Antibody Fv designs against a Rhizobium MalT-like TPR region protein

The target was a MalT-like TPR region domain-containing protein from an unclassified Rhizobium, possibly a single domain of it: MLAIASELAEAELWTLTALDYIAANGVSHGWTAMLHYNLGWTYYESGLYDQALICFRKDEKFQSVYGDSQTLKISRYAVVKTLRAMHNLNEAITLGRRVVEDAETAGDKAPFVCEELAECYATVGDYDMAAEFAARAYEVLSGNPVFVRDESERLAKLATLRRFIQPLDHCCLLPPAS

The starting binder was an antibody Fv: VH: QVQLVQSGAEVKKPGASVKVSCKASGYNIIHYYIHWVRQAPGQGLEYMGWIFPALGITNYAQKFQGRVTMTRDTSISTVYMEVRRLRSDDTAVYYCATLGLTNSVWGQGTLVTVSS VL: DIVMTQSPSSLSASVGDRVTITCRASQNIGNDLHWYQHEPGKAPKLLIYAANFLYGGVTSRFSGSGSGTDFTLTISTLQPEDFATYYCLQNLSSLYTFGGGTKVDIK

Co-folded model of the target and the binder:
């Protein structure tokens, strides 16, 4: 606790000092965006979600003007994750779906955004969508030994959510396969 | 605490390909850009591009577009960089790195030698 | 891509000398310029970020200056451990570029 709080305070001080210096010189830079992005994760990992969201939205705004389509997707992922942590679920779902759609267009899996969406949909009571995104996340994350070892509760929740409603092989609207 | 551990040195012939791995330990790398940098013998550092592991998104420097592919396997906390159609001037030490301010970590480097 | 032109490509210096290295960007990059030290057999180390901010744990004999297109790294009193190659790096674009490097050799 105290050592973690000291490390947070030191990281925050270094980052804010750098941001104040850059601002005093009156030049907008990608470094400012990176500092906000990194500080955002520092706040997020400390449970300071309001401060994390402020940082990540500054990064998102920068990337929307000066970044590319790739860096914009990454900034929006960070916003989605933070919005869910704050229970701003409607906005989290809207952004999260866009991030997943963009990743799928590139032929990529996005298991952590799928995890965020599954949790969002379960919270709002859309269990069909929660199960769909939980299954996508589970398939990837259950094969990650570090995740399995260190995040067993998250994996168990995904396993439960992915089974919640209407397995495809048991649809009551289809006759039994021969 | 964070380490990036790369695969071992490789010797290749011109026209072959090489795939270098970079495994993170002691930290979850999914939220960080992983950058690739190389240094040919007697030459300077040359930036190749980056991958964002959580989404599998990549961006490549113009010189490497079409010959380099970066991938990841988040199930084993590993990213990969592949160079195809190797030439003798691709002989270099290849590094993976985070390049952040508060978390600046470099892999140990992987020597790739391309000789005819 | 943004081209970084670094000079000199090499120099010889003695312990105690003041060393100055310059870097020029092909376009205005504001303060998105960083300096790295690279010793043979080791990974590069960040020295200066955002043109003139000293990275934590780096000795104050290193300093940076400049903005826009022209940047300078200065070593005020060269020490034996400072014989290395120095690189500038820009990150205004997400596709970074390094300068060509400046090798600082013992005279």
């Amino acid at each position: 606790m105290l050592a973690i709080a000291s490390e947070l305070a030191e990281a925050e001080l270094w980052t804010l000092t750098a941001l104040d210096y850059i601002a005093a010189n009156g030049v907008s830079h990608g470094w400012t965006a990176m500092l906000h992005y990194n500080l955002g994760w520092t706040y997020y990992e400390s449970g300071l979600y309001d401060q994390a969201l402020i940082c990540f939205r500054k990064d998102e705004k920068f990337q929307s003007v000066y970044g590319d389509s790739q860096t914009l997707k990454i900034s929006r992922y960070a916003v989605v994750k933070t919005l869910r942590a704050m229970h701003n679920l409607n906005e989290a779902i809207t952004l999260g779906r866009r991030v997943v759609e963009d990743a799928e267009t590139a032929g990529d899996k996005a298991p952590f955004v799928c995890e965020e969406l599954a949790e969002c949909y379960a919270t709002v009571g859309d269990y069909d969508m929660a199960a769909e995104f939980a299954a996508r996340a589970y398939e990837v994350l259950s094969g990650n030994p570090v995740f399995v070892r260190d995040e067993s509760e998250r994996l168990a929740k995904l396993a439960t959510l992915r089974r919640f409603i209407q397995p495809l092989d048991h649809c009551c609207l289809l006759p039994p396969a021969s | 605490q964070v380490q990036l551990v790369q695969s071992g040195a490789e010797v290749k012939k011109p026209g072959a390909s090489v795939k270098v791995s970079c495994k993170a330990s002691g930290y979850n790398i999914i939220h960080y850009y992983i950058h690739w940098v190389r240094q040919a013998p007697g030459q300077g550092l040359e930036y190749m591009g980056w991958i964002f592991p959580a989404l599998g998104i990549t961006n490549y420097a113009q010189k490497f577009q079409g010959r380099v592919t970066m991938t990841r396997d988040t199930s084993i906390s590993t990213v990969y960089m592949e160079v195809r159609r190797l030439r003798s001037d691709d002989t270099a030490v290849y590094y993976c790195a985070t390049l952040g301010l508060t978390n600046s970590v470099w892999g140990q480097g992987t020597l790739v030698t391309v000789s005819s | 891509d943004i081209v970084m032109t670094q000079s000199p490509s090499s120099l010889s210096a003695s312990v105690g000398d003041r060393v100055t290295i310059t870097c020029r960007a092909s376009q205005n990059i504001g303060n998105d310029l960083h300096w790295y030290q690279h010793e043979p057999g080791k990974a590069p180390k960040l020295l200066i970020y955002a043109a003139n901010f000293l990275y934590g744990g780096v000795t104050s004999r290193f300093s940076g200056s400049g903005s826009g297109t022209d940047f300078t790294l200065t070593i005020s009193t060269l020490q034996p451990e400072d014989f290395a190659t120095y690189y500038c790096l820009q990150n205004l674009s997400s596709l970074y570029t390094f300068g060509g490097g400046t090798k600082v050799d013992i005279k």

All structures here were computed, and every binding outcome is a prediction drawn from those models rather than a measurement. Binder residues carry the prefix H: for the heavy chain or L: for the light chain, numbered sequentially along each. Residues without a prefix belong to the target.

The site was mostly helical. On one side, the light chain and CDR-H3 surrounded W31 and reached the adjoining loop at H29. In the middle, CDR-H1 lay against Y37 and W41. On the other side, CDR-H2 covered a helix bearing Q70, K73, I74 and Y77, while CDR-L3 hydrogen-bonded to the nearby loop residue D68. Each mutant was made from the current lead, initially the starting design, and compared with it.

Mutant 1. The heavy chain took A to K at position 54 and L to G at position 99, and was predicted to bind far worse. H:A54 had rested against Y77, and H:L99 had grazed W31 and M34. The mutant could not be placed reliably on the target, so its contacts are unknown. A long, charged lysine may fit poorly beside Y77, and glycine may loosen the base of CDR-H3, but the two effects could not be separated. The starting design remained the lead.

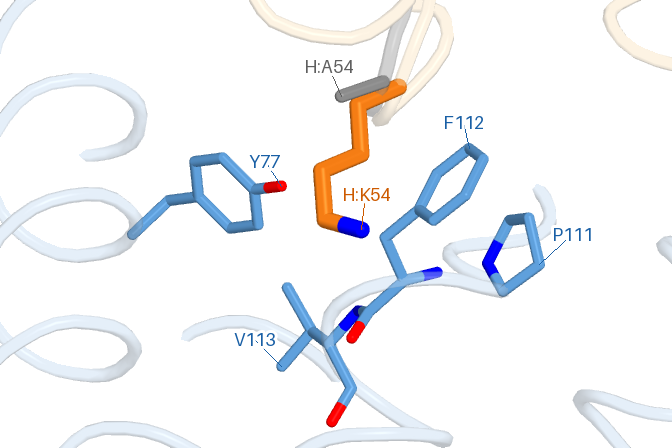
A to K at heavy position 54, laid onto the earlier design's pose near Y77 and F112, with the old side chain gray, the new one orange and target residues blue. Throughout, dashed lines are the polar contacts of just the one model drawn; some don't hold up in repeat predictions, and the text doesn't count them.

Mutant 2. With F to H at heavy position 52 and D to N at light position 32, the modelled interaction got much stronger. H:F52 had made nonpolar contact with I74 and Y77. H:H52 kept I74 and gave up Y77, but hydrogen-bonded to Y37, as a ring with polar nitrogens can. L:N32 preserved the aspartate's hydrogen bond to the G30 backbone without its negative charge, though it no longer leaned on H29. This comparison could not divide the credit, and both mutations went into the new lead.

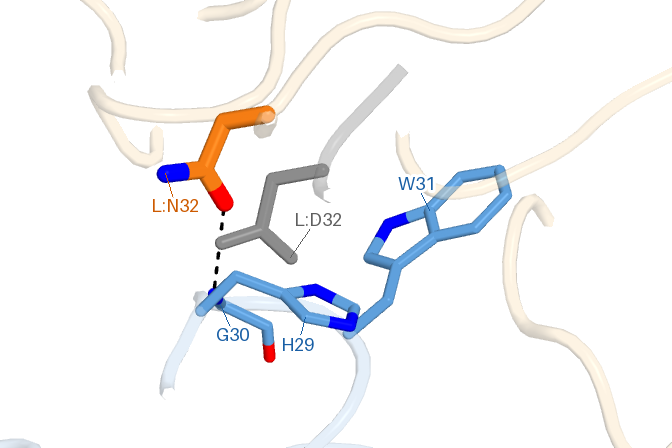
D to N at light position 32, with target H29, G30 and W31.

Mutant 3. T to I at heavy position 102 left predicted binding about the same. H:T102, in CDR-H3, had only brushed W14, T15, L35 and N38, and isoleucine formed no lasting contact. Elsewhere, L:Y55 lost touch with W14. The position appeared to contribute little, and the lead kept threonine.

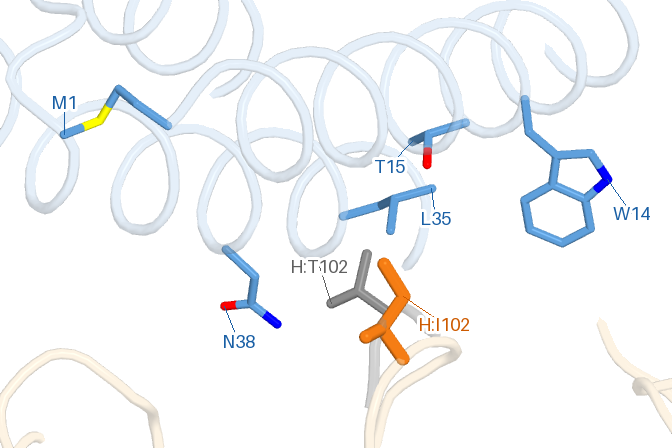
T to I at heavy position 102, with target W14, T15, L35 and N38.

Mutant 4. N to T at light position 91 was predicted to bind better. Both residues sat against W31 from CDR-L3. Threonine is branched, bears a methyl group and is less polar than asparagine, so it plausibly suited the indole ring better. Elsewhere, H:I57 gained contact with K73 and L:N32 formed a hydrogen bond to H29. This mutant became the lead.

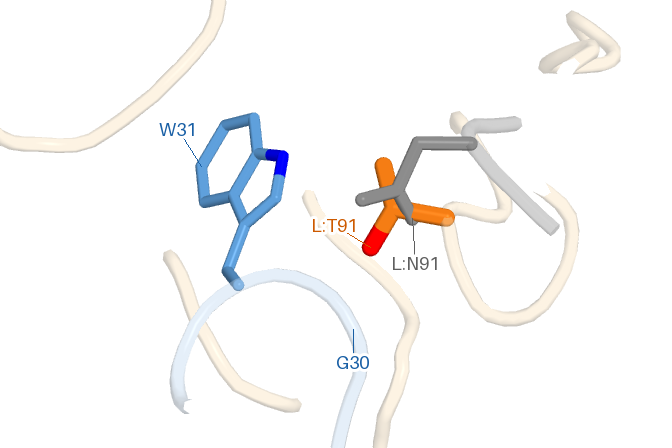
N to T at light position 91, with target G30 and W31.

Mutant 5. T to I at heavy position 102, now on the updated lead, made no appreciable difference to the modelled interaction. Threonine had skimmed L35 and N38, whereas isoleucine this time settled against W14, T15 and L35. The hydrogen bonds from H:N59 to D68 and from L:N32 to H29 were lost, perhaps offsetting the added nonpolar contact. The mutation was not kept.

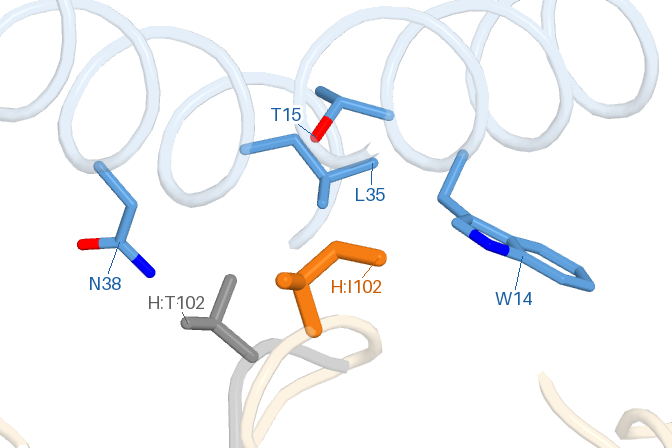
T to I at heavy position 102, with target W14, T15, L35 and N38.

Mutant 6. H to S at position 31 and L to S at position 99, both in the heavy chain, made the modelled interaction much weaker. H:S31 retained the histidine's backbone hydrogen bond to Y37 and its contact with W41, and added a backbone bond to W41. H:S99 exchanged a faint contact with W31 for a backbone bond to N38. However, the binder shifted. L:N32 reached the W31 backbone and L:Y49 met A18, while H:L101 came away from W31 and L35, and H:N59 from D68. The new bonds apparently did not repay these losses. Both mutants that shrank H:L99 fared far worse, hinting that it supported CDR-H3, although each carried a second mutation. The lead was unchanged.

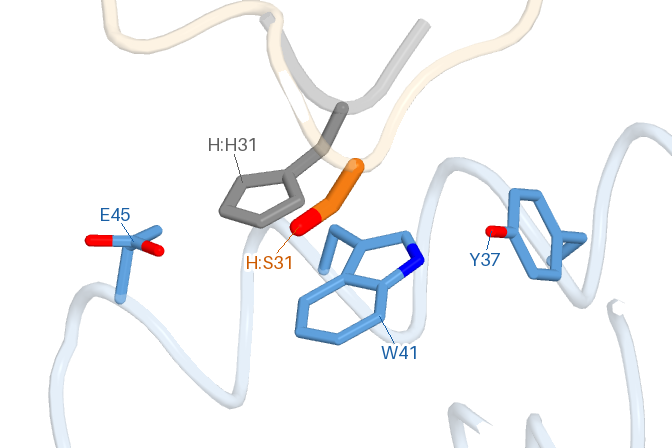
H to S at heavy position 31, with target Y37, W41 and E45.

Mutant 7. N to D at light position 32, a return to the starting residue, was predicted to bind worse. L:N32 had lain against H29 and hydrogen-bonded to it and to the G30 backbone. L:D32 touched S28 and H29, and bonded to S28 and the backbones of H29 and G30. Farther away, H:S75 lost its hold on D150. Since the local contacts were hardly poorer, the cost may have come from stripping water off a charged group. This single mutation supported asparagine's share in the gain of mutant 2, and L:N32 stayed.

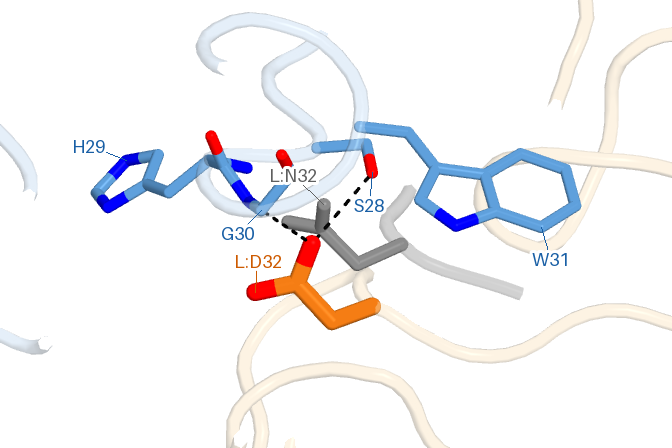
N to D at light position 32, with target S28, H29, G30 and W31.

Mutant 8. The heavy chain received Y to I at position 33 and G to F at position 100, and predicted binding worsened. H:Y33 had lain against M34 and I74, but the shorter isoleucine scarcely reached I74. H:G100 had only grazed W31, while phenylalanine pressed against M34 and N38. The hydrogen bonds from H:S75 to D150 and from L:N32 to H29 disappeared. Either losing the tyrosine ring or crowding CDR-H3 could have been responsible, and neither mutation was retained.

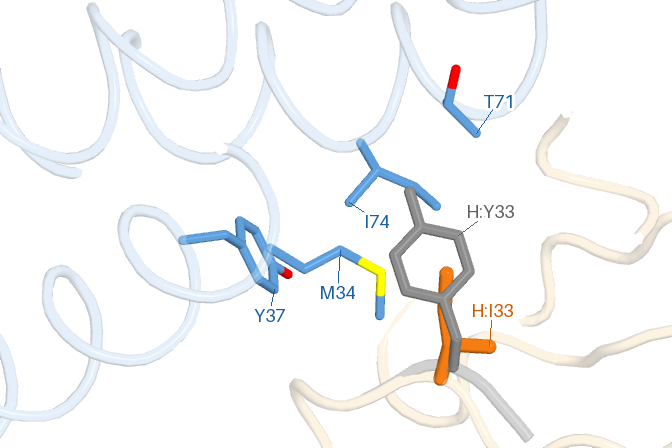
Y to I at heavy position 33, with target M34, Y37, T71 and I74.

Mutant 9. After F to Q at light position 53, the modelled interaction got weaker. L:F53, in CDR-L2, had no persistent target contact in this lead, whereas glutamine reached Y21. The contacts did not explain the decline, and phenylalanine stayed.

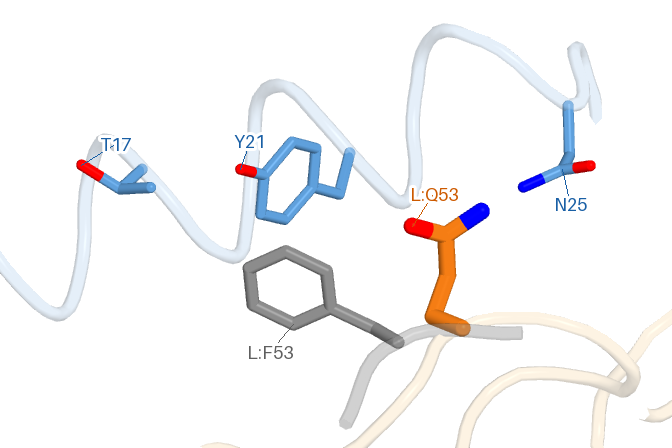
F to Q at light position 53, with target T17, Y21 and N25.

Mutant 10. S to N at light position 94 was predicted to bind worse. Asparagine kept serine's hydrogen bond to D68 and also touched T71, and H:H31 gained contact with K81. However, H:N59 lost its own bond to D68. The small serine may have left room for both chains to engage that carboxylate, and it remained in the lead.

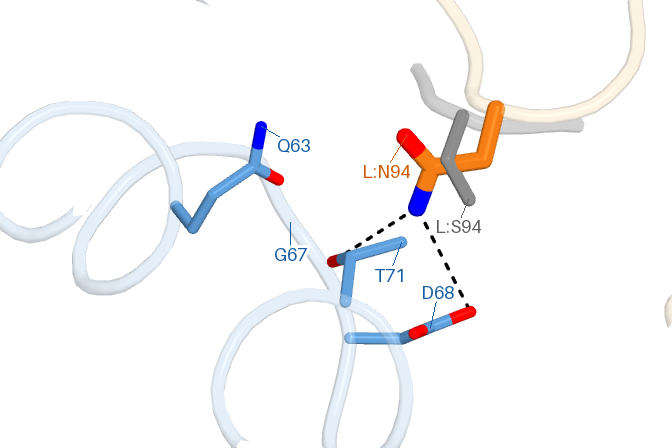
S to N at light position 94, with target G67, D68 and T71.

Mutant 11. Predicted binding was essentially unchanged by N to I at light position 52. L:N52 had no regular partner on the target, and isoleucine only brushed Y21. This CDR-L2 position probably lay too far out for a hydrophobic side chain to bury much surface. The mutation was dropped.

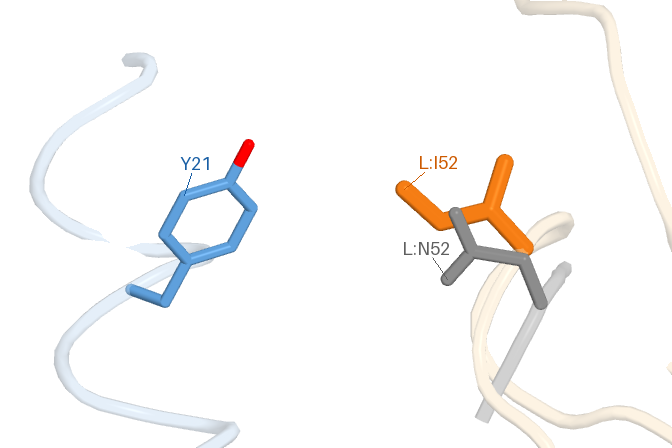
N to I at light position 52, with target Y21.

Mutant 12. H to N at heavy position 31 weakened the modelled interaction. Like serine in mutant 6, asparagine kept the backbone hydrogen bond to Y37 and the contact with W41, and added a backbone bond to W41. Meanwhile, H:W50 lost T71 and H:N59 lost its bond to D68. The histidine ring may have fitted W41 in a way that kept CDR-H2 seated, which the smaller polar residues could not do. H:H31 was retained.

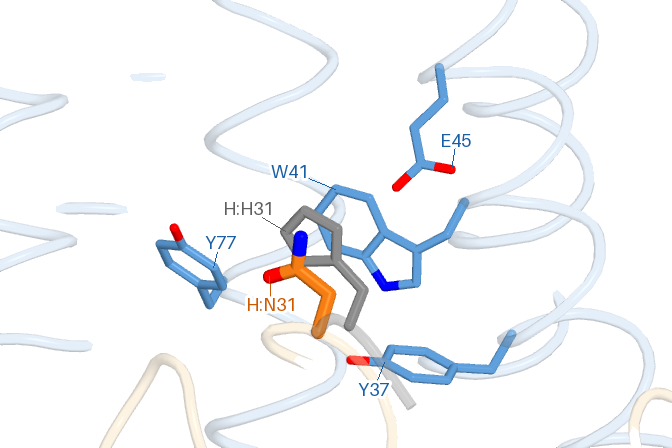
H to N at heavy position 31, with target Y37, W41, E45 and Y77.

Mutant 13. Combining L to I at heavy position 55 with G to Y at light position 56 gave a design predicted to bind far worse. H:I55 met the same residues as leucine: I74, Y77 and F112. L:Y56 reached W14, where glycine had made no stable contact. These contacts did not account for so large a drop. Branching near the backbone at H:55 or the loss of glycine's flexibility at L:56 might have strained a loop, but neither was tested alone. The lead stood.

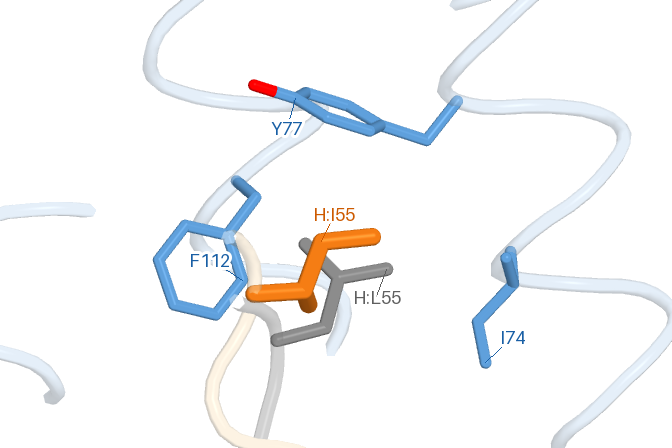
L to I at heavy position 55, with target I74, Y77 and F112.

Mutant 14. The modelled interaction got stronger with Y to Q at heavy position 32. H:Y32, in CDR-H1, had pressed against N38, which glutamine only skimmed, and L:N32 lost its hydrogen bond to H29. No new contact explained the gain. Possibly a flexible amide was easier to accommodate beside polar N38 than a bulky ring. This mutant became the lead.

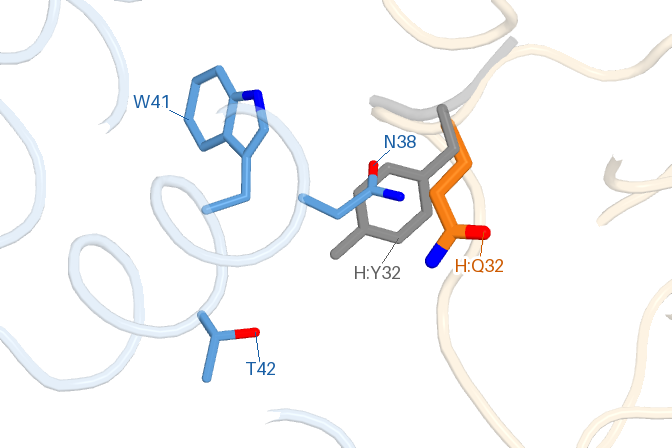
Y to Q at heavy position 32, with target N38, W41 and T42.

Mutant 15. N to H at light position 32 was predicted to bind about as well as the lead. Histidine preserved the contact with H29 and the hydrogen bond to the G30 backbone, but not asparagine's bond to the S28 backbone. H:N59 also let go of D68. Together with mutant 7, this suggested that the loop preferred a largely uncharged polar partner to an acidic one. Asparagine was kept.

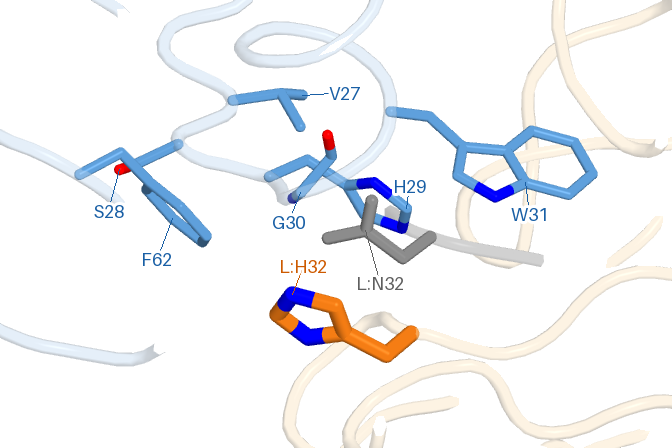
N to H at light position 32, with target S28, H29, G30 and W31.

Mutant 16. With N to R at light position 31, the modelled interaction held roughly steady. L:N31 had lightly touched I22, V27 and H29, and arginine lay along V27. It formed no salt bridge, so its charge probably had little to offer at this edge. The lead did not change.

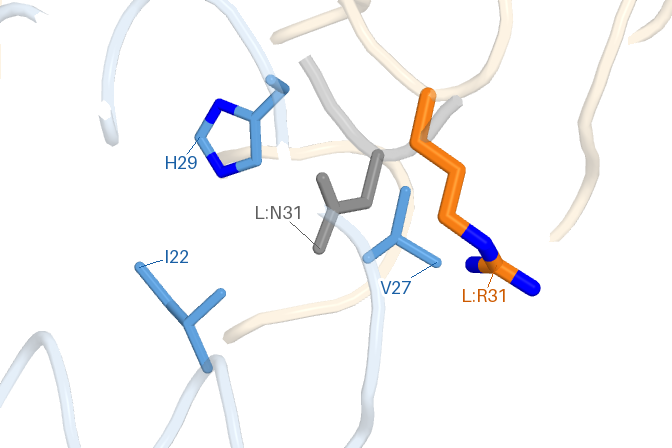
N to R at light position 31, with target I22, V27 and H29.

Mutant 17. F to R at light position 53 had little effect on predicted binding. In this lead L:F53 rested on I22. Arginine lay against Y21 instead, and L:A50 lost contact with H29. Glutamine had also reached Y21 and fared worse, albeit in an earlier lead, so that contact alone did not decide the outcome. Arginine's longer chain and flat end may have replaced a ring more adequately. The mutation was not adopted.

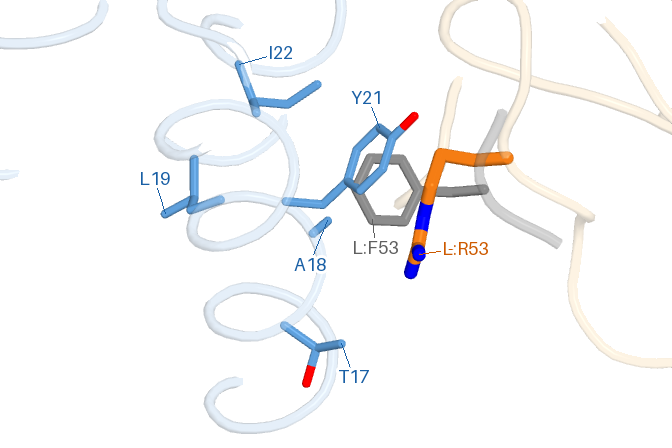
F to R at light position 53, with target A18, Y21 and I22.

The best design overall was mutant 14, which had a confidently modelled interface and was predicted to bind far better than the start. It carried Y to Q at heavy position 32, F to H at heavy position 52, D to N at light position 32 and N to T at light position 91.

Its sequence was: VH: QVQLVQSGAEVKKPGASVKVSCKASGYNIIHQYIHWVRQAPGQGLEYMGWIHPALGITNYAQKFQGRVTMTRDTSISTVYMEVRRLRSDDTAVYYCATLGLTNSVWGQGTLVTVSS VL: DIVMTQSPSSLSASVGDRVTITCRASQNIGNNLHWYQHEPGKAPKLLIYAANFLYGGVTSRFSGSGSGTDFTLTISTLQPEDFATYYCLQTLSSLYTFGGGTKVDIK

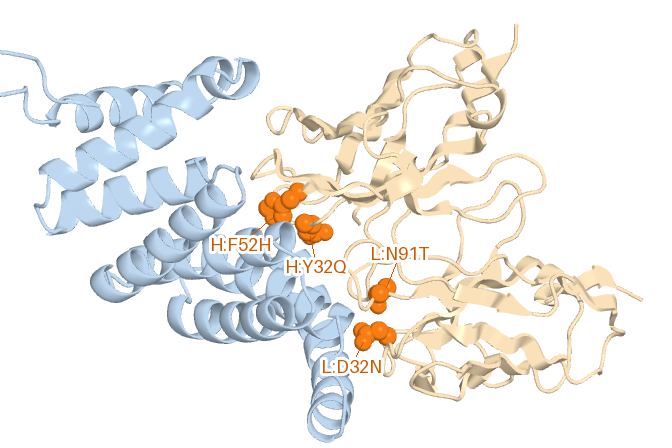
The final complex, with the target pale blue, the binder pale orange and side chains that differ from the start as orange spheres.

The predictions favored a binder that enclosed W31 and covered the I74 helix with nonpolar and aromatic side chains. In the final model, H:L101, L:H34, L:L46, L:Y49 and L:T91 surrounded W31, and L:Y96 hydrogen-bonded to it. H:Y33, H:W50, H:H52, H:L55 and H:I57 covered I74 and its neighbors, with H:T58 bonding to Q70 through the backbone. Of these positions, only L:91 was tested alone, and it preferred threonine to asparagine.

Around those patches, the models favored histidine at H:31 against W41, glutamine over tyrosine at H:32 beside N38, and asparagine or histidine at L:32 by the S28 to G30 loop. Serine was preferred at L:94, where it shared D68 with H:N59. H:H52 bonded to Y37, though its benefit was never isolated. In the framework, H:D73 formed a salt bridge with R149 while sitting near the like charge of D150, and H:S75 hydrogen-bonded to both target residues.

The predictions argued against aspartate at L:32, asparagine at H:31 or L:94, and glutamine at L:53. Paired mutations gave less specific grounds for caution about shrinking H:L99 or H:Y33, enlarging H:A54, H:G100 or L:G56, and altering H:L55. Reaching for peripheral contacts from H:102, L:31, L:52 or L:53 brought no predicted gain, and added hydrogen bonds did not help when established contacts were lost elsewhere.